# Design review: a nanobody against Azorhizobium caulinodans RuvC

The target is the crossover junction endodeoxyribonuclease RuvC from Azorhizobium caulinodans.

Target sequence: MTNGMIRIIGLDPGLRRTGWGVIEAQGTRLTYVACGTILPPENAPMAERLAELHRGLAEVLARHAPDEAAVEETFVNMNPSSTLKLGQARGVVMLAPAQAGLSVAEYAPLLVKKTVVGAGRAEKAQIRMMIGVLLPKATPQTEDAADALAVAVTHAHHRGPAALRRAAL

Starting nanobody (VHH), numbered sequentially along the chain: EVQLLESGGGEVQPGGSLRLSCAASGFIFSRVYMSWYRQAPGKQREWVSTIDFNGDTFYAESVKGRFTISRDNAKNTLYLQMSSLRAEDTAVYYCATRPRSRHLRGGPPGDYWGQGTLVTVKP

Here is the predicted structure of the unmutated complex.
Amino acid sequence: MTNGMIRIIGLDPGLRRTGWGVIEAQGTRLTYVACGTILPPENAPMAERLAELHRGLAEVLARHAPDEAAVEETFVNMNPSSTLKLGQARGVVMLAPAQAGLSVAEYAPLLVKKTVVGAGRAEKAQIRMMIGVLLPKATPQTEDAADALAVAVTHAHHRGPAALRRAAL
Amino acid sequence: EVQLLESGGGEVQPGGSLRLSCAASGFIFSRVYMSWYRQAPGKQREWVSTIDFNGDTFYAESVKGRFTISRDNAKNTLYLQMSSLRAEDTAVYYCATRPRSRHLRGGPPGDYWGQGTLVTVKP
Repeated sequence: MTNGMIRIIGLDPGLRRTGWGVIEAQGTRLTYVACGTILPPENAPMAERLAELHRGLAEVLARHAPDEAAVEETFVNMNPSSTLKLGQARGVVMLAPAQAGLSVAEYAPLLVKKTVVGAGRAEKAQIRMMIGVLLPKATPQTEDAADALAVAVTHAHHRGPAALRRAAL
Repeated sequence: EVQLLESGGGEVQPGGSLRLSCAASGFIFSRVYMSWYRQAPGKQREWVSTIDFNGDTFYAESVKGRFTISRDNAKNTLYLQMSSLRAEDTAVYYCATRPRSRHLRGGPPGDYWGQGTLVTVKP
């Protein structure tokens, strides 16, 4: 039996676009809080882009004060340059909530799709549609924001003592 | 028990200044984010500013450059220095926080709000 409400931030890492979504969970009941996208300047040096990503995340964390964080796992493939850049962005996305004292759980993209749509194969439009069903007040303006909300929903369904203990260390 | 008490509201002319204060108790003040929100008549409550436990500050676009948030951890007091006030700034201003269980001295975790202090900017 769940004693109280927790606030979850879901994060969809990317150097050009990082999605974030905040929900509250009380048992099986989910409530939309906010979502958005952080857009570091594309024509700035990498260090400046990462600093702006961190600043944007710090603001979101401060404004919404979530209790737990969830990040989608990135499948790293064979493109070394884009893999390195995504890894740099992902590092910042993990660091910011950890610095805020949050546990940070990670979820595979397949699990996120299965949780939200009921199937492991899902198009972005299906994910966005199901977010509207699961979170009726949600109005994500980007696929990244919708994906981040999906990560938050996934965490709400799969969080448990073992997962939280692993994420906190 | 968490208590948040705002003060310093009042009437001002456009372009004027006010300093709001929020006295806080019931939690480890130095370990939490502290925020100001406002609610104009007939509108939804909107975020104004937040200061984190490291002293970093964040502002809504509508108040950047005009409002300054600060905290005094020794006095458990949150401040909002407002300047260059406009008619659109007329609202009830609320102090708010969301402490975690480990930072509470009693009561449940979650959102806590003060009762608010009215700021009126005369047309």

Every structure and every effect on binding described here is computed, not measured.

## Position 98 and the CDR2 loop

The first variant carries p.Arg98Met in CDR3. In the starting design, which is the current lead, Arg98 forms a salt bridge with target Asp67, hydrogen bonds to the Ala65 backbone, and lies against Ala65 and the similarly charged Arg7. For this variant, predicted binding probably deteriorates, and the mutation is dropped. The nanobody docks differently, with Met98 against target Leu61, Ala62 and Ala100. Methionine cannot make the salt bridge, which may be why it settles on a hydrophobic patch.

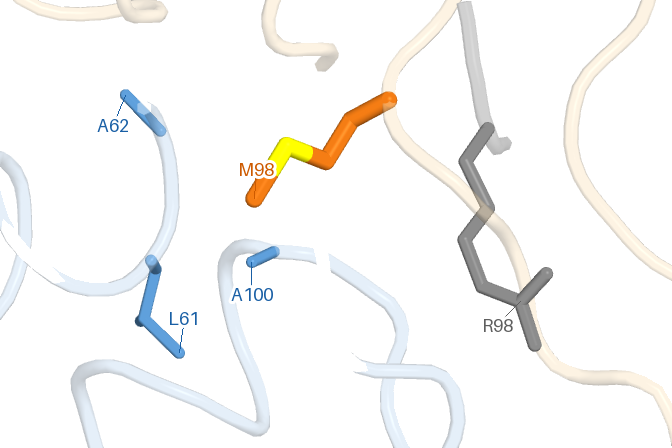
The p.Arg98Met site with target Leu61, Ala62 and Ala100, the old binder overlaid on the new pose (old side chain gray, new one orange, target residues blue). Dashes in these pictures mark polar contacts in a single prediction; some don't hold up in repeat predictions, and the text doesn't count them.

In CDR2, p.Asn54Gly removes a side chain that has no stable contact with the target. Against the current lead, the prediction is a tie, and Asn54 stays. Gly54 is also free of the target, although binder Phe58 now reaches target Arg55, binder Arg102 hydrogen bonds to the target's Gly101 backbone, and binder Pro108 meets target Met1. These additions apparently count for little.

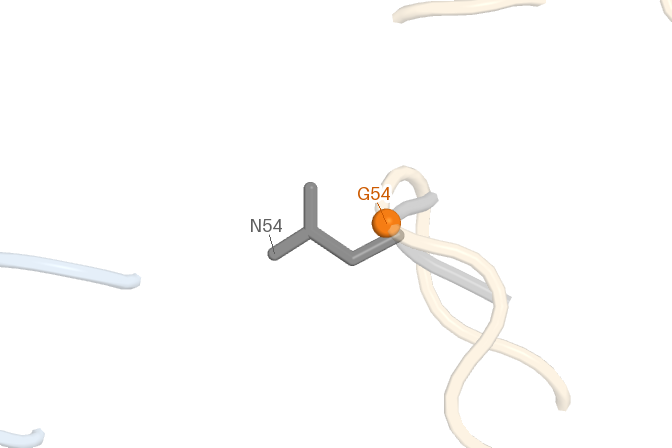
The p.Asn54Gly site, with no target residue near enough to be drawn.

The mutation p.Phe53Tyr adds a hydroxyl to a CDR2 ring that only grazes target Gln99 and Ala100. Relative to the current lead, it leaves the modelled association about the same and is not kept. Tyr53 hydrogen bonds to the target backbone at Gln99, as does binder Thr50 at Ala62. Binder Phe58 and Arg98 gain packing against target Arg55 and Asp67, respectively, but Arg98 loses its bond to the target's Ala65 backbone. The gains and the loss may offset each other.

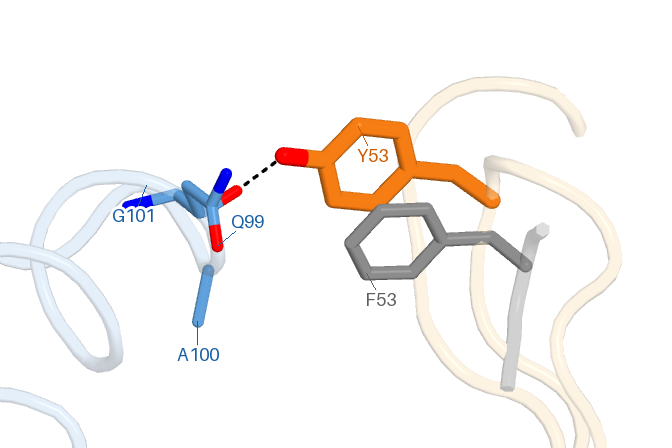
The p.Phe53Tyr site beside target Gln99, Ala100 and Gly101.

The same chemical change, p.Phe58Tyr, alters the CDR2 ring resting on Ala58, Glu59 and Ala62 of a target helix. Binding is predicted to persist essentially unchanged, so Phe58 remains. Tyr58 keeps those contacts and adds target Arg55, while binder Ser101 touches target Ala168 and hydrogen bonds to the backbone there and at Ala167. The shared aromatic ring is probably what matters.

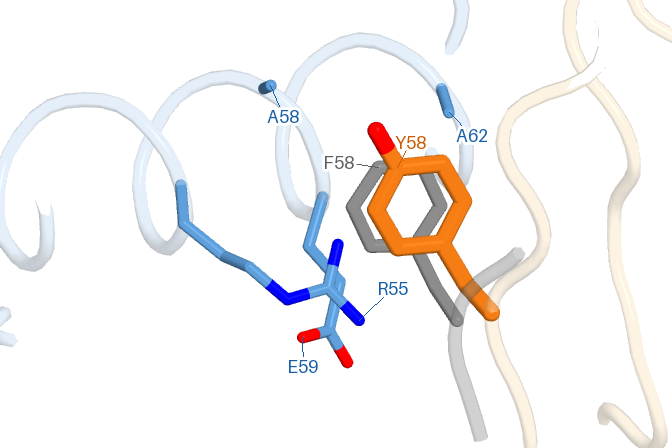
The p.Phe58Tyr site with target Arg55, Ala58, Glu59 and Ala62.

## The CDR3 arginines at 98 and 100

The mutation p.Arg100Tyr replaces an arginine that hydrogen bonds to the backbone of target Ala100. In predicted binding, the advantage goes to the current lead by a wide margin. The variant cannot be placed reliably on the target. Arginine offers hydrogen bond donors on a long, flexible chain, well suited to backbone carbonyls, and a rigid phenol may be unable to reproduce that geometry.

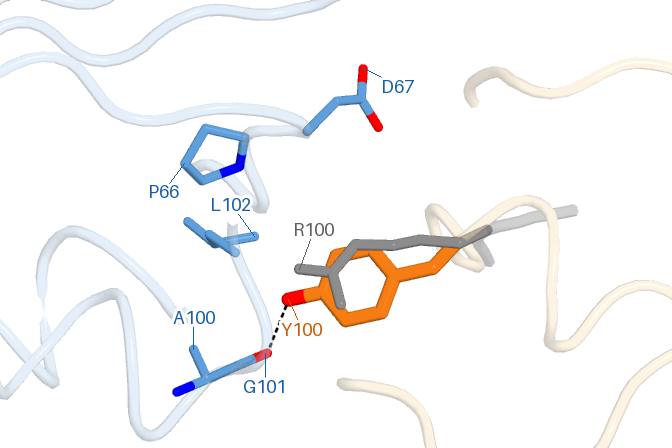
The p.Arg100Tyr site with target Pro66, Asp67, Ala100, Gly101 and Leu102.

With p.Arg98Trp, an indole replaces the arginine that pairs with target Asp67 and contacts Arg7 and Ala65. This greatly weakens the predicted association relative to the current lead. No trustworthy docking emerges. Loss of the salt bridge is a likely cause, and the added bulk may compound it.

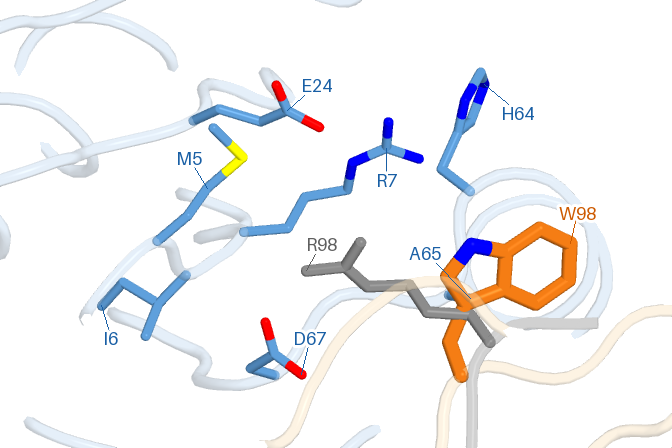
The p.Arg98Trp site among target residues including Met5, Arg7, Glu24, Ala65 and Asp67.

The mutation p.Arg100Trp puts the same indole in place of the arginine bonded to the target's Ala100 backbone. Predicted binding deteriorates sharply, and Arg100 is retained. The modelled complex is too uncertain to assign contacts. Tryptophan and tyrosine can both donate a hydrogen bond, so this position seems to need something more, such as arginine's charge, reach or flexibility.

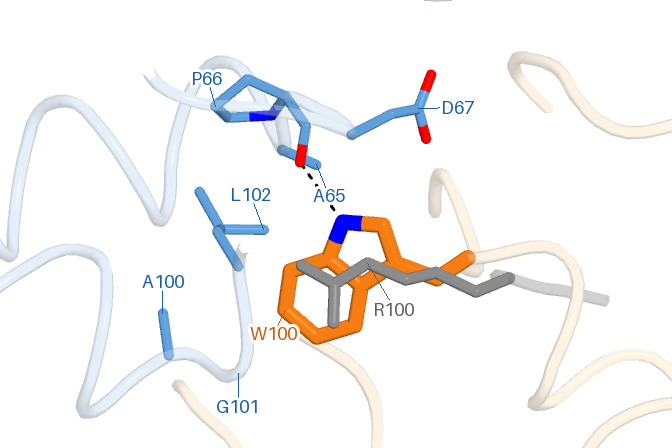
The p.Arg100Trp site with target Ala65 to Asp67 and Ala100 to Leu102.

In p.Arg98Leu, a compact aliphatic side chain replaces the arginine lying by target Arg7, Ala65 and Asp67. The binding prediction strongly favors the current lead. The variant has no dependable binding mode. Since leucine is smaller than arginine, bulk alone is unlikely to explain the results here. What methionine, tryptophan and leucine all lack is the charged group that pairs with target Asp67.

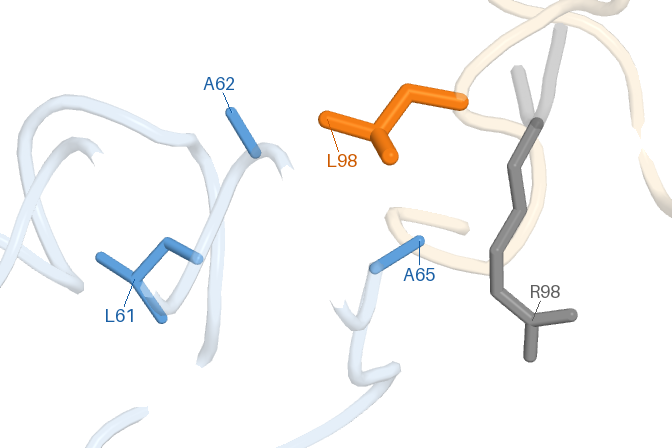
The p.Arg98Leu site with target Leu61, Ala62 and Ala65, the old binder overlaid on the new pose.

## CDR2 and CDR3 in and around the contact patch

One variant combines p.Asp56Asn in CDR2 with p.Arg102Glu in CDR3. Asp56 has no persistent target contact, and Arg102 only brushes target Gly101. Together the mutations strengthen the predicted association, and this variant becomes the current lead. Neither Asn56 nor Glu102 holds a contact with the target, so contacts do not explain the gain. The altered charge distribution may contribute, but neither mutation can be credited separately.

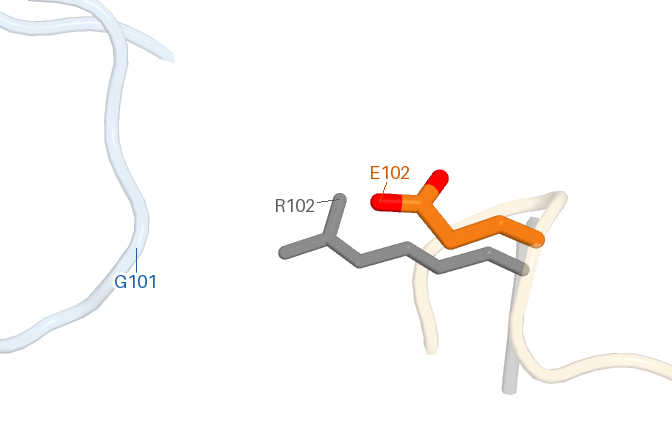
The p.Arg102Glu site with target Gly101.

The mutation p.Pro99Leu changes the residue between binder Arg98 and Arg100, a proline that does not itself engage the target. Predicted binding improves greatly, and the variant takes over as the current lead. Leu99 makes no lasting contact either, but the interface shifts around it. Binder Tyr33 gains packing against target Ala100, binder Thr50 hydrogen bonds to the target's Ala62 backbone, and binder Arg100 lies against target Asp67. Binder Arg98 gives up its bond to the target's Ala65 backbone. Proline restricts backbone geometry, so replacing it plausibly lets CDR3 settle into a better fit.

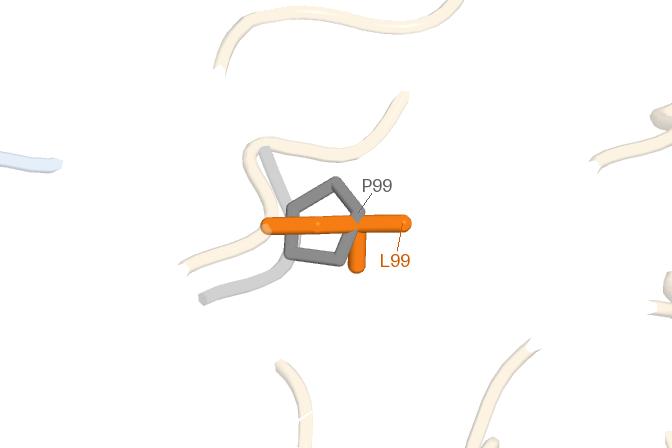
The p.Pro99Leu site, with no target residue within drawing range.

In CDR2, p.Thr50Val swaps a hydroxyl for a methyl on a residue that touches target Ala62 and hydrogen bonds to its backbone. The variant ties with the current lead in computed binding and is not adopted. Val50 keeps the packing without the hydrogen bond. Binder Tyr33 moves from target Ala100 to Leu61 and Ala65, and binder Arg98 gains a salt bridge with target Glu24. Binder Phe53 and Arg100 lose their packing against target Ala100 and Asp67, respectively. Valine has nearly the shape of threonine, which suggests that fit matters more here than the hydroxyl.

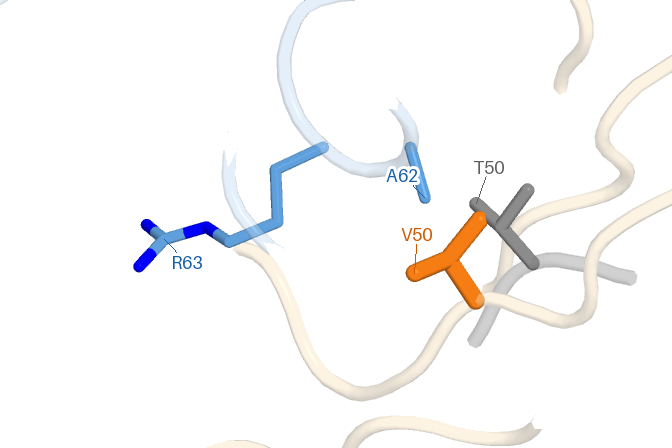
The p.Thr50Val site beside target Ala62 and Arg63.

Further along CDR3, p.Pro108Val replaces a proline resting on target Met1. It does not appreciably alter the predicted association, and the current lead stands. Val108 touches target Thr2, binder Asp111 picks up target Met1, and binder Glu102 meets target Ala168, while binder Tyr33 leaves target Ala100. The new contacts all involve the target's chain ends, which may be too mobile to offer much.

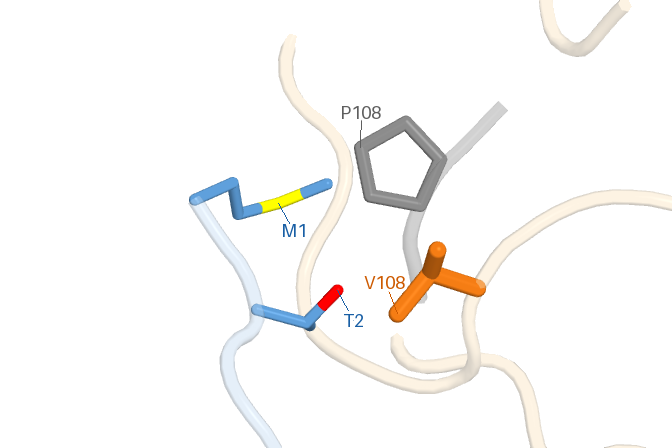
The p.Pro108Val site with target Met1 and Thr2.

The mutation p.Arg105Leu removes a CDR3 charge that has no regular partner on the target. Binding is expected to stay about the same, and the mutation is not carried forward. Leu105 finds no partner either. Unlike the arginines at 98 and 100, this one appears dispensable, which suggests that the placement of positive charge matters more than its total.

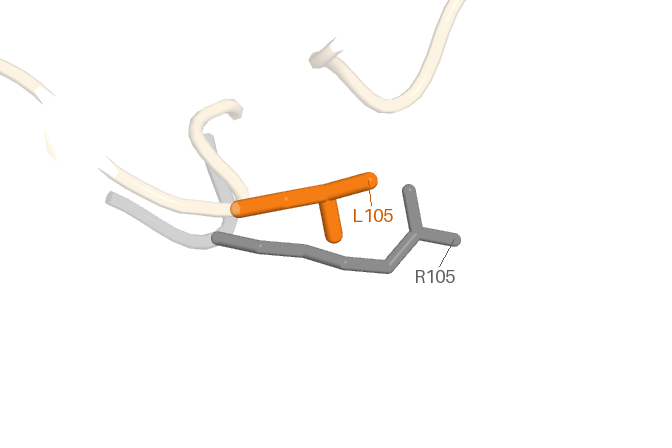
The p.Arg105Leu site, with no target residue close enough to show.

## Side chains facing the target's helices and adjoining loops

The mutation p.Arg98Trp returns, now in the loop that contains Leu99 and Glu102. Here Arg98 lies against target Arg7, Ala65 and Asp67 and keeps its salt bridge with Asp67. The current lead has a large advantage in predicted binding. The variant's position on the target is again unreliable, so the altered loop seems just as dependent on this arginine.

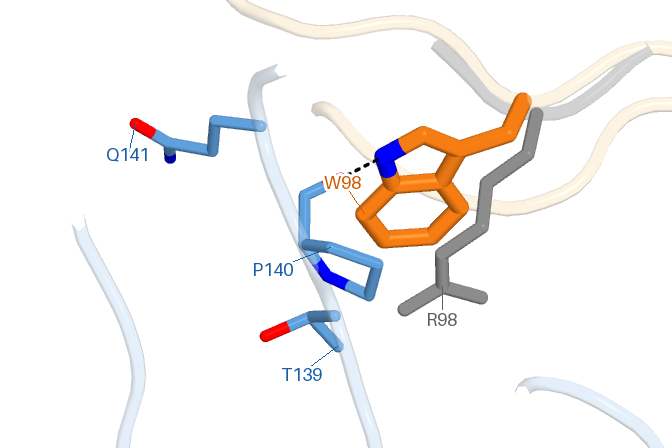
The p.Arg98Trp site with target Thr139, Pro140 and Gln141, the old binder overlaid on the new pose.

In CDR2, p.Phe58Leu exchanges the ring covering target Ala58, Glu59 and Ala62 for a branched aliphatic group. The modelled association becomes much weaker than that of the current lead, and Phe58 stays. No well-defined complex is obtained. Because tyrosine is tolerated here, hydrophobicity alone seems insufficient. The small alanines probably leave a shallow helix surface that a broad, flat ring covers better.

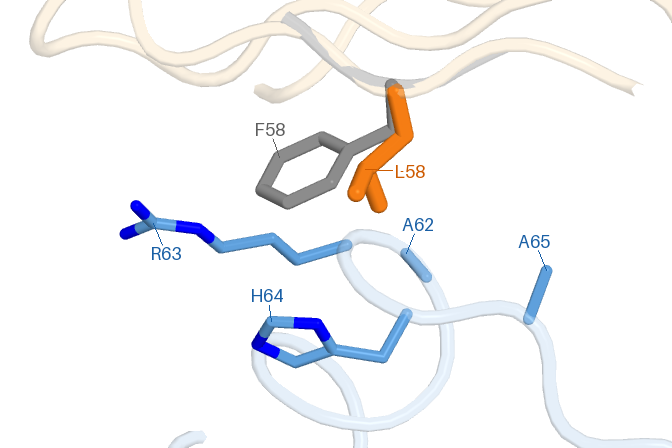
The p.Phe58Leu site with target Ala62, Arg63, His64 and Ala65, the old binder overlaid on the new pose.

With p.Arg98Tyr, a ring with a polar tip replaces the arginine that contacts target Arg7 and Ala65 and pairs with Asp67. Predicted binding deteriorates severely, leaving the current lead in place. The docking is too doubtful to interpret. A neutral hydroxyl apparently cannot stand in for the charged guanidinium group.

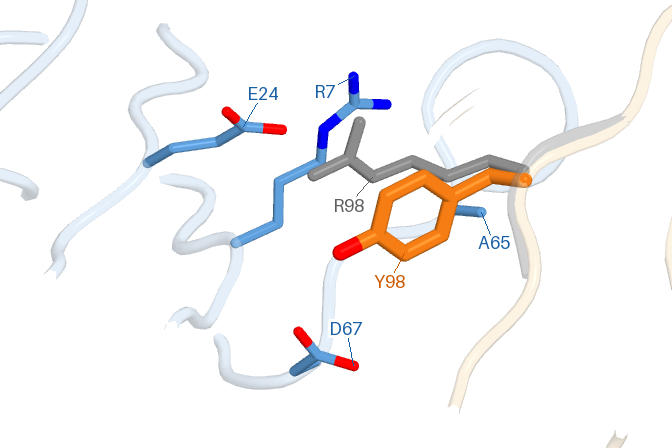
The p.Arg98Tyr site with target Arg7, Glu24, Ala65 and Asp67, the old binder overlaid on the new pose.

The mutation p.Ser101Arg lengthens a CDR3 side chain that has no consistent target contact. In predicted binding, a slight advantage goes to the variant, which becomes the current lead. Arg101 only skims Arg165, in a helix near the target's C-terminus. So marginal a contact between like charges does not explain the small gain.

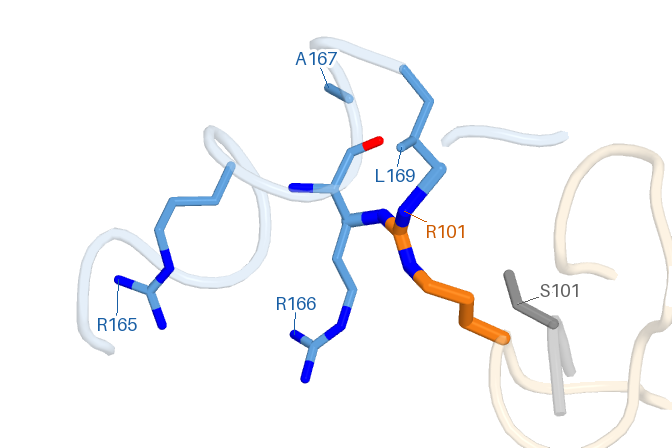
The p.Ser101Arg site with target Arg165, Arg166, Ala167 and Leu169.

Another variant pairs p.Arg98Phe with p.Arg101Gln. In the current lead, Arg98 bridges to target Asp67, lies against Arg7, Ala65 and Asp67, and hydrogen bonds to the Met5 backbone, while binder Arg101 just reaches target Arg165. The pair greatly weakens the predicted association and is discarded. No credible arrangement of the complex results. The other variants at position 98 make the loss of Arg98 the likelier cause, but this one does not separate the two mutations.

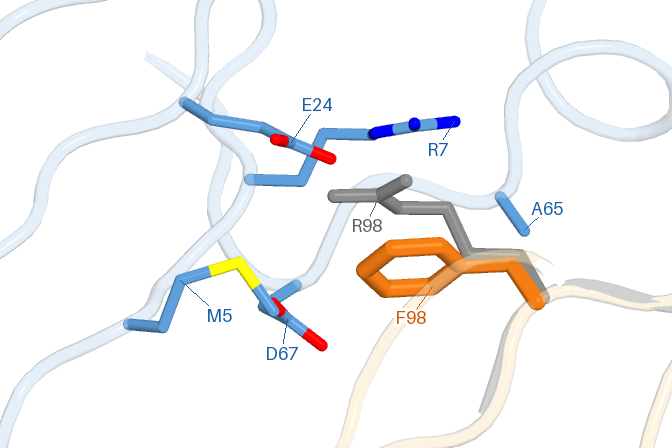
The p.Arg98Phe site with target Met5, Arg7, Glu24, Ala65 and Asp67, the old binder overlaid on the new pose.

## The interface as a whole

The best design carries p.Asp56Asn, p.Pro99Leu, p.Ser101Arg and p.Arg102Glu. Its interface is modelled with confidence, and it is predicted to bind far better than the starting nanobody.

Final sequence: EVQLLESGGGEVQPGGSLRLSCAASGFIFSRVYMSWYRQAPGKQREWVSTIDFNGNTFYAESVKGRFTISRDNAKNTLYLQMSSLRAEDTAVYYCATRLRREHLRGGPPGDYWGQGTLVTVKP

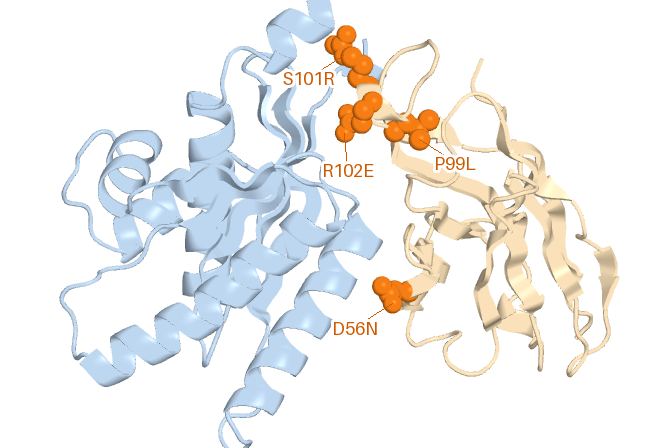
The whole final complex, with the target pale blue, the binder pale orange and the side chains that differ from the start as orange spheres.

The predictions favor a binder that covers the target helix from Ala58 to Arg63 and the nearby Ala100, largely with aromatic side chains. Binder position 58 takes phenylalanine or tyrosine, but not leucine. Around it, binder Tyr33 rests on target Ala62 and Ala100, framework Trp47 on target Arg63, and binder Phe53 on target Ala100, though Tyr33 and Trp47 are untested by mutation. Either threonine or valine serves at binder position 50, against target Ala62.

Beside that helix, the predictions favor arginine at binder positions 98 and 100. The first pairs with target Asp67, and the second hydrogen bonds to the target backbone at Ala100 or Gly101. Binder Asp111, also untested, adds a salt bridge with target Arg7. The largest predicted gain comes from leucine in place of proline at binder position 99, so residues that shape CDR3 deserve attention even when they do not touch the target. Extra hydroxyls on the CDR2 rings and new packing against the target's chain ends bring little predicted benefit. The changes to avoid are aliphatic or aromatic replacements for binder Arg98, aromatic replacements for Arg100, and loss of the ring at position 58.